Designing a binder for the protein component of Ribonuclease P

The target is the Ribonuclease P protein component from Deinococci, the protein partner of an RNA-based enzyme that trims precursor tRNAs.

Target sequence: MLLGSLKGDYAFRRLQKGQAGYSKYLSVRWRGDQEGRIRVGIIVTKKLGKAVKRNLVRRRLLEALRALLREVNFMQGALFKKMPSFSLLIIARPEAVQATYKELEQSLRHALIRAKLIQ

The site poses a mixed chemical problem. It is rich in positive charge, with R14, R29, R37, R39, K46, K47, R54, R58 and R66 all nearby, yet oily side chains such as L15, V40, I42, L62, L89 and I91 lie between those charges. A binder has to offer acidic groups to the first set and greasy surface to the second, without putting either in the wrong place.

The starting binder is a minibinder of 92 residues. It meets the target with helix 1, with a strand and the loops around it, and with one face of helix 3.

Starting binder sequence: DKIEEELEEITDAFLFIFMEGIDFSEIDLSDFVFVDVGNFSSEKFSKPAEEFFKAASKIAEEARDNGYSEEEFARALYEVVEPFLEKEEESQ

The predicted pose of the binder on its target:
């Protein structure tokens, strides 16, 4: 089997649904790691709009994420007791271009709670 | 290792996009922004990561055209990334 290697099996397992969350404007997925930092990937497709609008949504999501991380308790508290260590992927739906900053922040919080990353 | 990290990030993003049912024709490398929290400047992808992205995009088109399952796409995508990981290990 082409996925019989240790790397293949590991990559496939990372896609398990238990670490995904969905909300009105966003889909998120995260995975804990040992890197000692929080790595974030933000994907905003061209269907959302032109580059200026895509960059605006991206910046707002990064700002909202930074604000959330300062205030929340992580579901993985024991795992993260010295510092949070995970990677996070965020896909913005086309509708996100219509959202206010507050709506994006609430959507992000909701998605992260559903993904079981925060309480 | 930066290149291995880039390959894994792109792989994870492609898999997630596929699971969401999003059309890959609407995505290019500039739509993939990865940053460390606390330092929001992004870095350009390395040349091996750019080459992998192109190869992965072709596999994504094939997967859509042939109706791949999530497992079939993951296997196909991993098969494409393995040579890049092996080249990375051999080069200094």
């Amino acid at each position: 089997m082409l996925l019989g290697s240790l790397k293949g099996d590991y990559a496939f397992r990372r896609l398990q649904k238990g670490q995904a969350g969905y909300s009105k404007y966003l889909s998120v997925r995260w995975r804990g790691d040992q890197e000692g930092r929080i790595r974030v990937g933000i994907i905003v497709t061209k269907k959302l709009g032109k580059a200026v609008k895509r960059n605006l949504v991206r910046r707002r999501l990064l700002e909202a994420l930074r604000a959330l991380l300062r205030e929340v308790n992580f579901m993985q508290g024991a795992l993260f007791k010295k510092m949070p260590s995970f990677s996070l992927l965020i896909i913005a739906r086309p509708e996100a271009v219509q959202a206010t900053y507050k709506e994006l922040e609430q959507s992000l919080r909701h998605a992260l709670i559903r993904a079981k990353l925060i309480q | 290792d930066k290149i291995e990290e880039e390959l894994e990030e792109i792989t994870d993003a492609f898999l997630f996009i596929f699971m969401e049912g999003i059309d890959f024709s609407e995505i290019d490398l500039s739509d993939f922004v990865f940053v460390d929290v606390g330092n929001f400047s992004s870095e350009k992808f390395s040349k091996p990561a750019e080459e992998f992205f192109k190869a992965a995009s072709k596999i994504a088109e094939e997967a859509r055209d042939n109706g791949y399952s999530e497992e079939e796409f993951a296997r196909a995508l991993y098969e494409v990334v393995e040579p890049f990981l092996e080249k990375e290990e051999e080069s200094q």

All structures and binding effects described here are computed; they are plausible predictions, not measurements.

1. Problem: E9 sits in the binder's helix 1. What happens if its acid is exchanged for an aromatic ring, E9→Y? Solution: Predicted binding is essentially unchanged, so the working design keeps E9. The glutamate forms a salt bridge with the target's R39. The tyrosine gives that up, bonds to the backbone of G41 and packs against S87 and L89, while the modelled pose shifts. New polar and greasy contacts may roughly repay the lost charge pair.

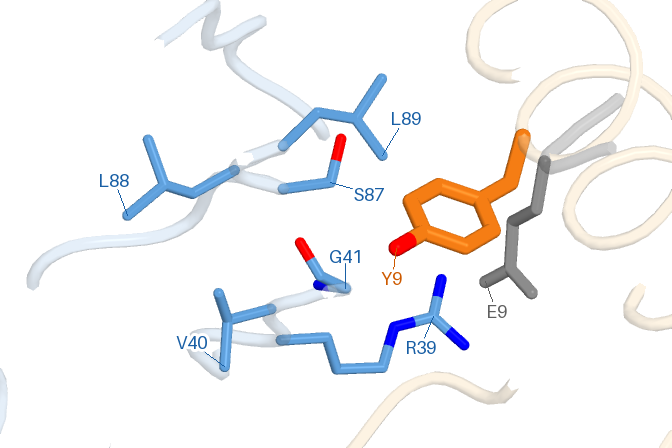
E9→Y in close-up, with the old side chain in gray, the new one in orange and the target's residues, including R39, G41 and L89, in blue. Here and below, any dashes link polar atoms that lie close in one sampled model; the text counts only contacts that most of the models share.

2. Problem: E26 lies in the loop after helix 1. Does an acid one carbon shorter, E26→D, serve as well? Solution: The edit is predicted to be neutral, and E26 stays. Glutamate pairs backbone to backbone with the target's K46 and rests on K47. Aspartate loses the listed backbone pairing but gains a salt bridge with K47. Both are acids facing lysines, which probably explains the small difference.

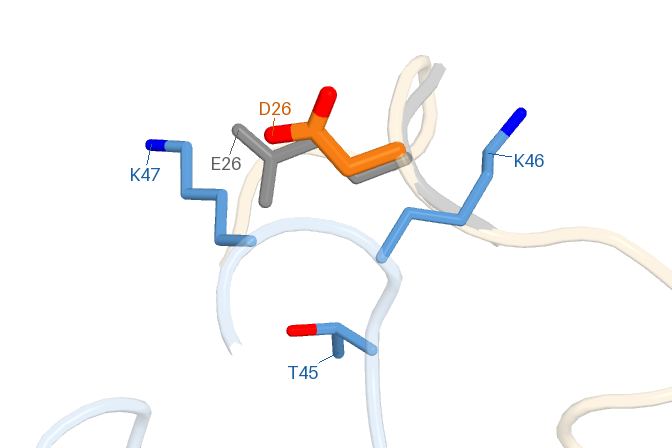
E26→D in close-up, beside the target's T45, K46 and K47.

3. Problem: F16 is a large aromatic residue in helix 1. Can a long, positively charged side chain replace it, F16→R? Solution: The modelled interaction gets weaker, and F16 is retained. Phenylalanine packs on the target's S27, V28, R29, L89 and I91. Arginine keeps only R29 and L89 from that set, adds a bond to the backbone of the target's L15, and brings its charge close to that of R29. Repulsion between like charges is a likely reason.

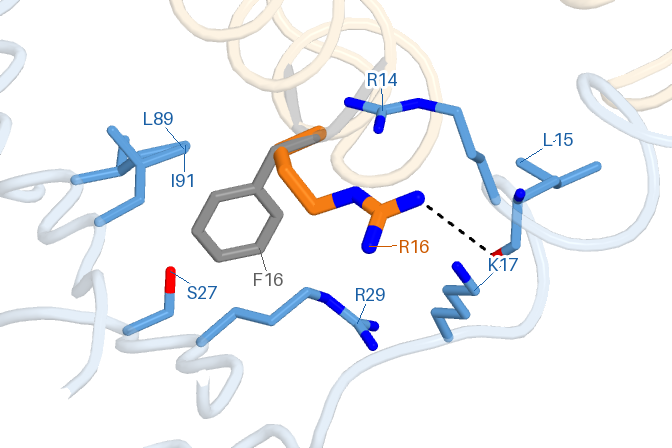
F16→R in close-up, with the target's R29, L89 and I91 among the residues drawn.

4. Problem: F34 is in the binder's strand. Would a branched aliphatic side chain do the same job, F34→I? Solution: Predicted binding barely moves, so the working design is not altered. Phenylalanine packs on the target's G41 and L89, whereas isoleucine touches R39 instead. Elsewhere, V33 loses its backbone pairing with I42 and D31 gains a backbone bond to R58. The contacts do not single out a reason for the even result.

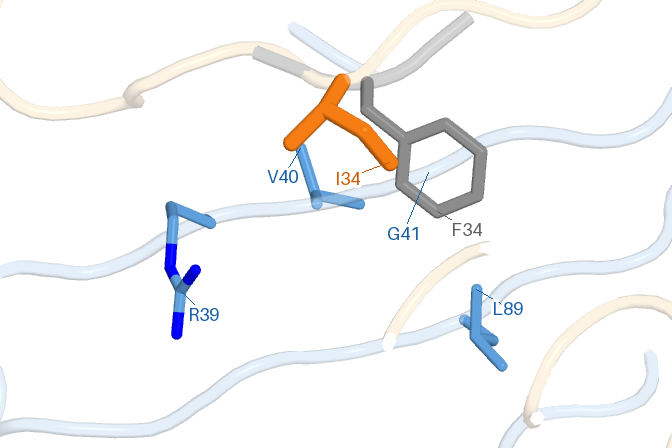
F34→I in close-up, near the target's R39, V40, G41 and L89.

5. Problem: Y78 is on helix 3, near the start of the target chain. What if this bulky ring becomes a small acid, Y78→D? Solution: Predicted binding is improved, and D78 joins the working design. Tyrosine packs on the target's K7 and G8. Aspartate packs on G8, D9, Y10 and A11, and its side chain bonds to the backbone of D9, Y10, A11 and F12. On helix 1, T11 also gains contact with Y10 and A11. Perhaps a small side chain simply fits better here than a bulky ring.

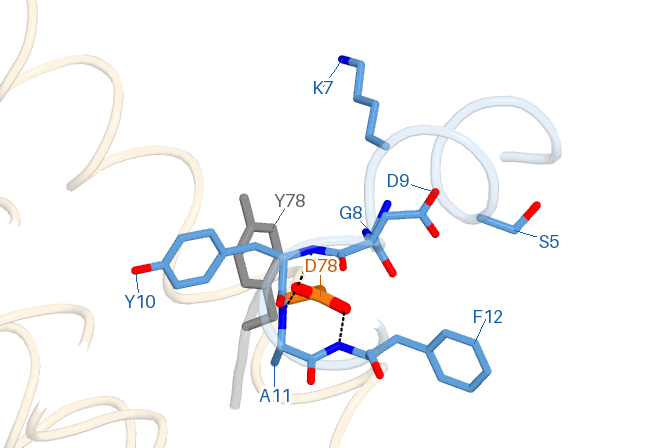
Y78→D in close-up, against the target's G8, D9, Y10, A11 and F12.

6. Problem: V37 follows the strand, where the chain turns into a loop. Can it carry a negative charge, V37→D? Solution: The edit is predicted to make little difference, and V37 remains. Both residues pair backbone to backbone with the target's I38 and pack on it. Aspartate loses the packing on V40 and the backbone bond to R66. The shared pairing with I38 may be what matters most.

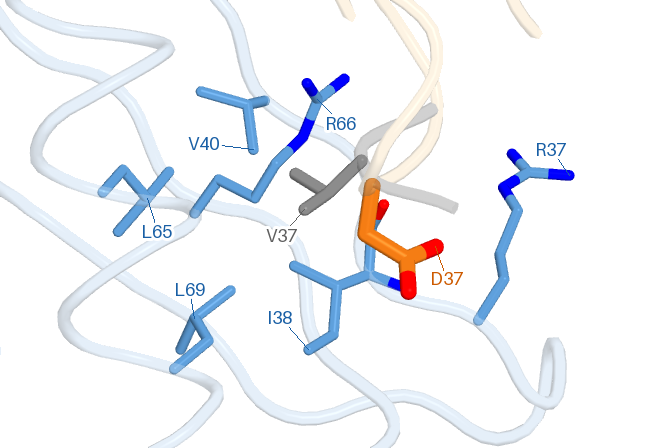
V37→D in close-up, with the target's I38, V40 and R66 among the residues drawn.

7. Problem: R75 is on helix 3, one turn before position 78. Could an aromatic ring take over from its positive charge, R75→Y? Solution: Predicted binding holds level, and R75 is kept. The arginine side chain bonds to the backbone of the target's G8, forms a salt bridge with D9 and packs on F12. Tyrosine only grazes G8 and F12. Losing that much costs little in the prediction, so these polar contacts may contribute only modestly.

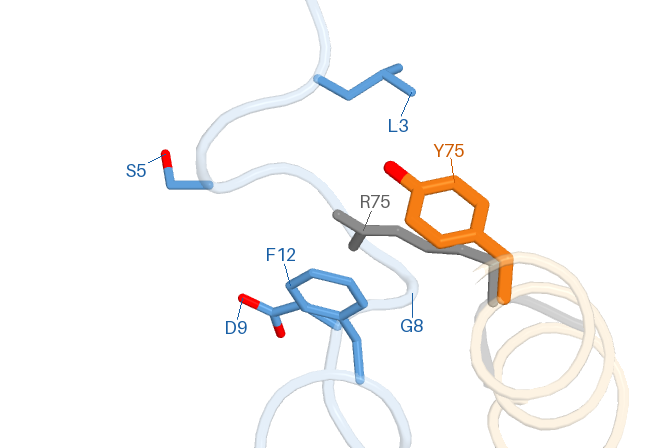
R75→Y in close-up, near the target's G8, D9 and F12.

8. Problem: The same position can be asked a different question. What does a purely greasy side chain do there, R75→L? Solution: Again the modelled interaction is about as strong as before, and the working design still carries R75. Leucine packs on the target's F12 but has neither the salt bridge with D9 nor the bond to G8. As with tyrosine, charge at this position appears dispensable.

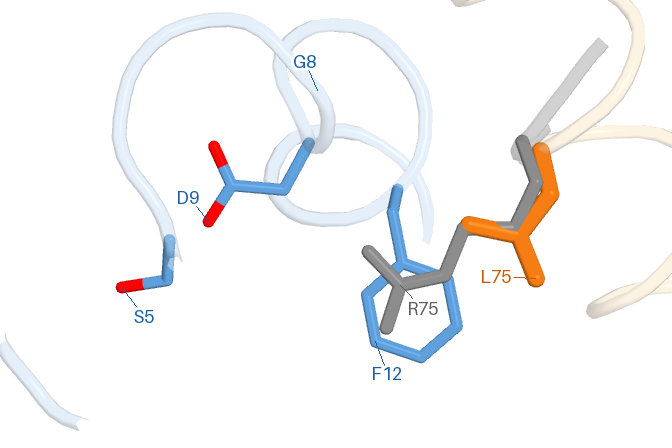
R75→L in close-up, near the target's G8, D9 and F12.

9. Problem: The binder's L15 is a mid-sized greasy residue in helix 1. Is there any advantage in a larger ring with a hydroxyl, L15→Y? Solution: The edit is predicted to be deleterious, and the leucine stays. It packs on the target's R14 and L15; tyrosine retains only the target's L15. Neighbors change too, with T11 losing Y10 and D28 losing its salt bridge with K46. A plausible reading is that the bulkier side chain is a poorer fit.

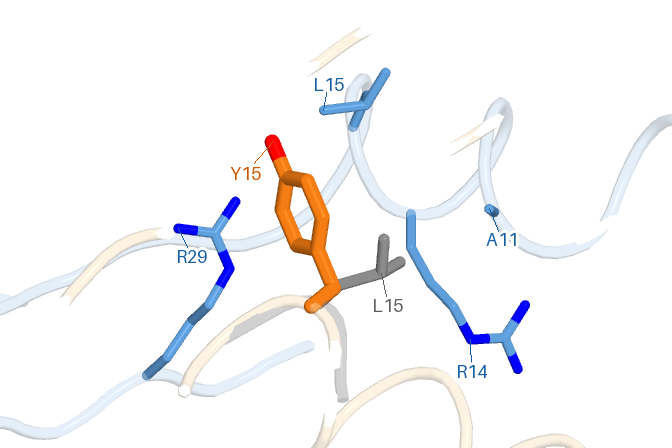
L15→Y in close-up, with the target's A11, R14 and L15 among the residues drawn.

10. Problem: Position 78 now holds aspartate. What if its side chain is removed altogether, D78→G? Solution: Predicted binding is much the same, and D78 stays in place. The bonds to the target backbone from D9 to F12 disappear, and glycine makes only faint contact with G8 and A11. Nearby, E79 now packs on K7 and E82 on G8. Those bonds therefore may not be what sets the ranking; absence of bulk fits the results better.

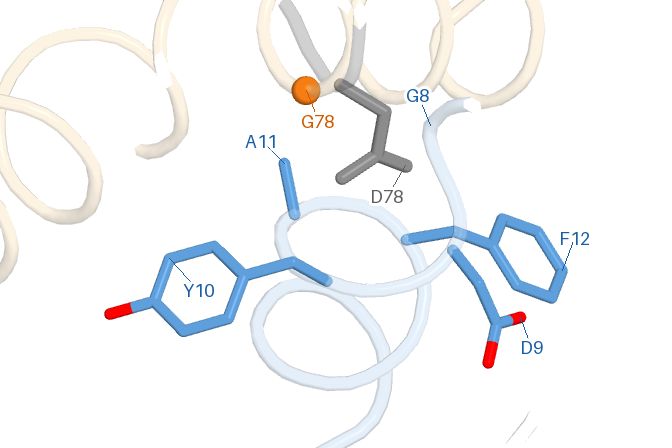
D78→G in close-up, against the target's G8, D9, Y10, A11 and F12.

11. Problem: E8 is an acid in helix 1. Can it be traded for a greasy residue, E8→L? Solution: The edit comes out as neutral, so E8 is not replaced. Glutamate packs on the target's R14, while leucine packs on Y10. D12 picks up packing on R14, and R75 loses its bond to G8. A greasy contact with an aromatic ring may offset the lost contact with an arginine.

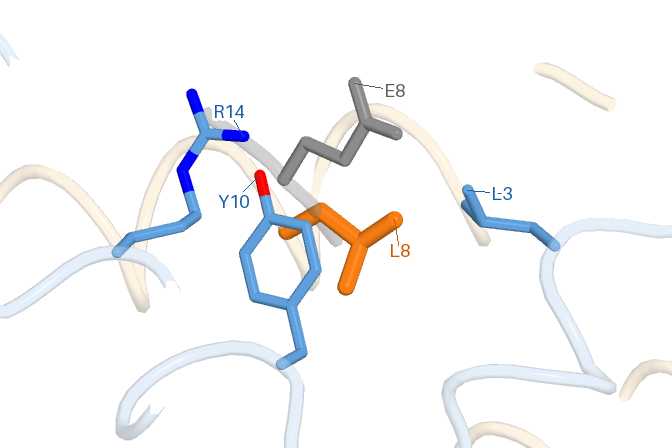
E8→L in close-up, beside the target's L3, Y10 and R14.

12. Problem: D28 is in the loop leading to the strand. Does a longer acid help or hurt, D28→E? Solution: Neither, to any clear extent: predicted binding is unchanged and D28 is kept. Aspartate forms a salt bridge with the target's K46, and glutamate preserves it while also packing on the lysine. With the charge conserved, a near-identical result is what simple electrostatics would suggest.

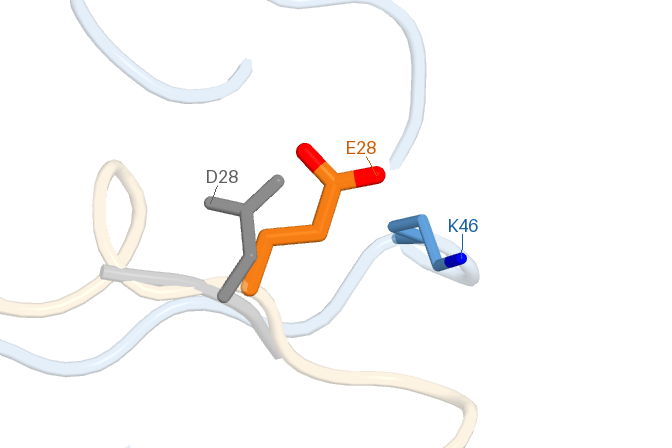
D28→E in close-up, facing the target's K46.

13. Problem: V37 can also be tested with a polar side chain that has no charge, V37→Q. Is that tolerated? Solution: It is, with no real change in the modelled interaction, and V37 is retained. Glutamine keeps the backbone pairing with the target's I38 and packs on I38 and L69, though it loses V40 and the backbone bond to R66. Like the aspartate version, it preserves the contact with I38.

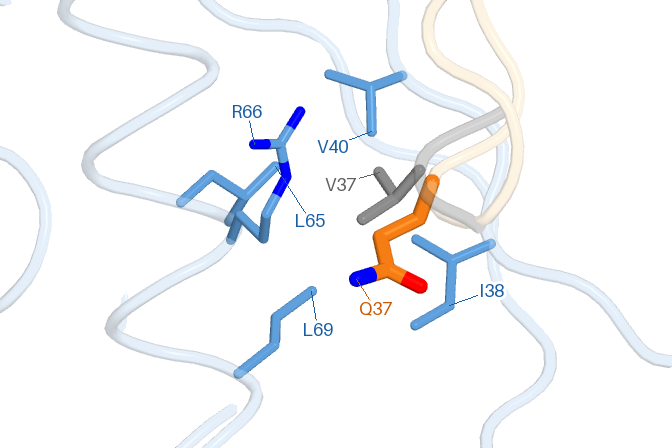
V37→Q in close-up, with the target's I38, V40, R66 and L69 among the residues drawn.

14. Problem: V35 is a small greasy residue in the strand. What does a large aromatic side chain do in its place, V35→Y? Solution: The modelled interaction gets stronger, and Y35 enters the working design alongside D78. Valine packs on the target's L62 alone. Tyrosine packs on V40, I42, R58 and L62, and the backbone pairing with V40 survives. D36 loses its salt bridge with R39, yet the balance is favorable, probably because the larger ring covers more greasy surface.

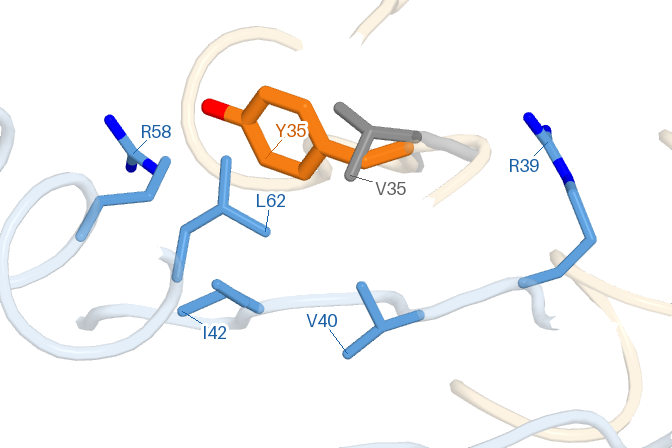
V35→Y in close-up, among the target's V40, I42, R58 and L62.

15. Problem: With Y35 next door, how does F34 respond to a flexible aliphatic side chain, F34→L? Solution: Predicted binding stays where it was, and so does F34. Phenylalanine packs on the target's G41 and L89; leucine makes only slight contact with V40 and G41. Y35 loses its packing on V40, while E8 gains a salt bridge with R39. The contacts offer no clear reason why the result is even.

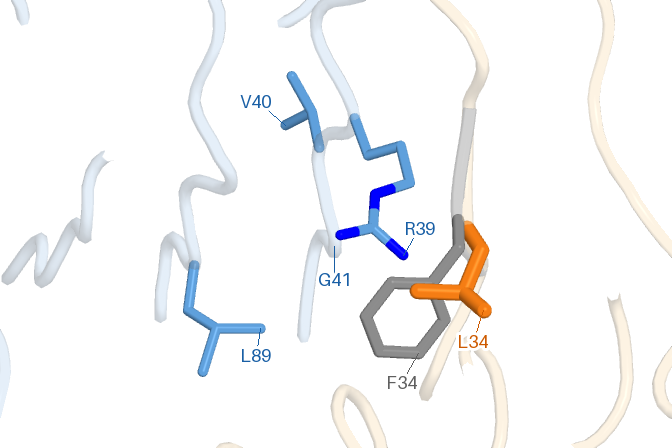
F34→L in close-up, near the target's R39, V40, G41 and L89.

16. Problem: What if F16 is cut back to a single methyl group, F16→A? Solution: The effect is predicted to be neutral, and F16 remains. Alanine lightly touches the target's R29, L89 and I91, far less than phenylalanine does, and V33 loses its backbone pairing with I42. E20 gains a salt bridge with R29. Since losing the ring is tolerated here, the poor showing of arginine more likely reflects its charge than the missing aromatic.

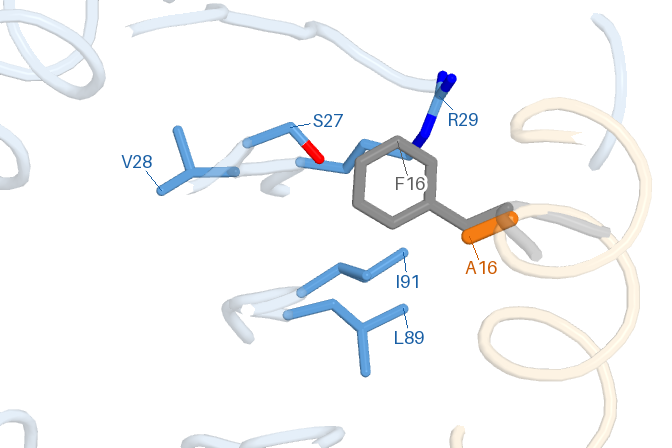
F16→A in close-up, with the target's S27, V28, R29, L89 and I91.

17. Problem: Can a small, uncharged polar residue stand in for the acid on helix 3, D78→S? Solution: Yes, to the extent that predicted binding is about equal, and D78 is kept. The side chain of serine still bonds to the backbone of the target's Y10 and A11, without the bond to F12 that aspartate makes. A negative charge does not seem essential here, while small size is common to every version that holds up.

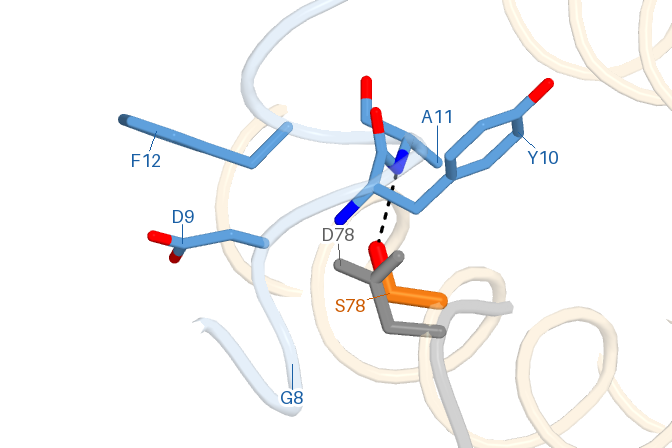
D78→S in close-up, against the target's G8, D9, Y10, A11 and F12.

18. Problem: F40 sits in the loop after the strand. Is a smaller, non-aromatic residue enough there, F40→I? Solution: Predicted binding is reduced, and F40 stays. Phenylalanine packs on both L62 and R66 of the target; isoleucine reaches only R66. Less greasy surface against L62 is the likeliest cost.

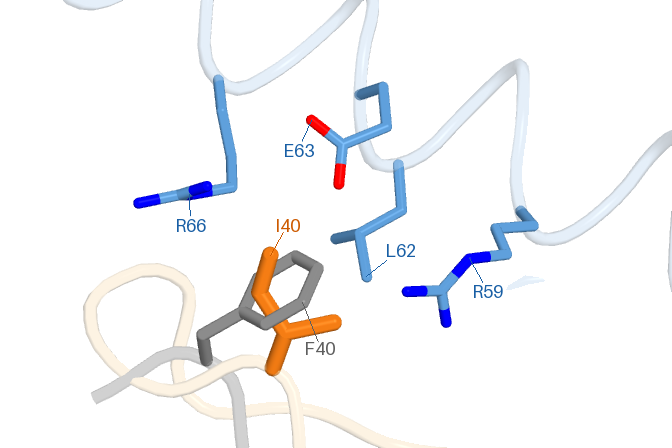
F40→I in close-up, near the target's L62 and R66.

The best design overall is the starting binder with two edits, Y78→D and V35→Y. It is predicted to bind better than the start, and its interface is modelled with confidence, though whether it binds in reality is unknown.

Final binder sequence: DKIEEELEEITDAFLFIFMEGIDFSEIDLSDFVFYDVGNFSSEKFSKPAEEFFKAASKIAEEARDNGYSEEEFARALDEVVEPFLEKEEESQ

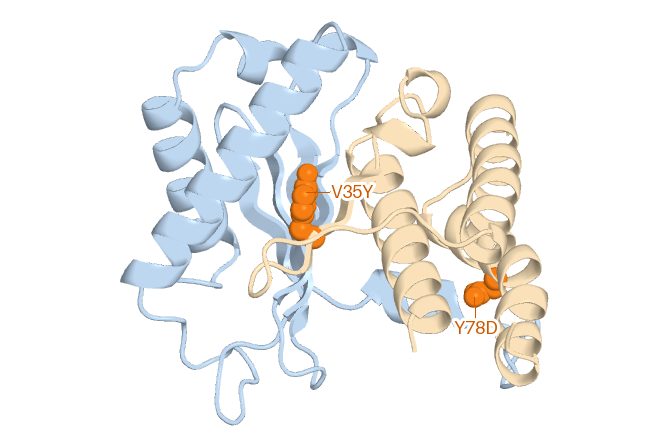
The whole final complex, with the target in pale blue, the binder in pale orange, and the side chains of Y35 and D78 as orange spheres.

What this target wants from a binder

The predictions favor broad, greasy contact around the target's L62. At binder position 35, tyrosine is preferred to valine, and at position 40, phenylalanine is preferred to isoleucine. In helix 1, position 15 favors leucine over the bulkier tyrosine, against the target's R14 and L15.

Next to the target's G8 to F12, position 78 favors a small residue. Aspartate, serine and glycine come out alike, and aspartate is predicted to beat tyrosine, so bulk is the thing to avoid. At position 16, phenylalanine and alanine rank alike while arginine falls behind, which argues against positive charge beside R29.

Other positions are more forgiving. Position 34 accepts phenylalanine, isoleucine or leucine; position 37 accepts valine, aspartate or glutamine, all keeping the backbone pairing with I38; and position 75 does not need its arginine. Acids suit the loop at 26 and 28, where either length works near K46 and K47, though no uncharged residue was tried there. In helix 1, E8 and E9 can each be replaced singly at little predicted cost, which says nothing about removing both. Overall, the predictions favor well-fitted greasy contacts, with acids near the lysines and arginines and no added positive charge among them.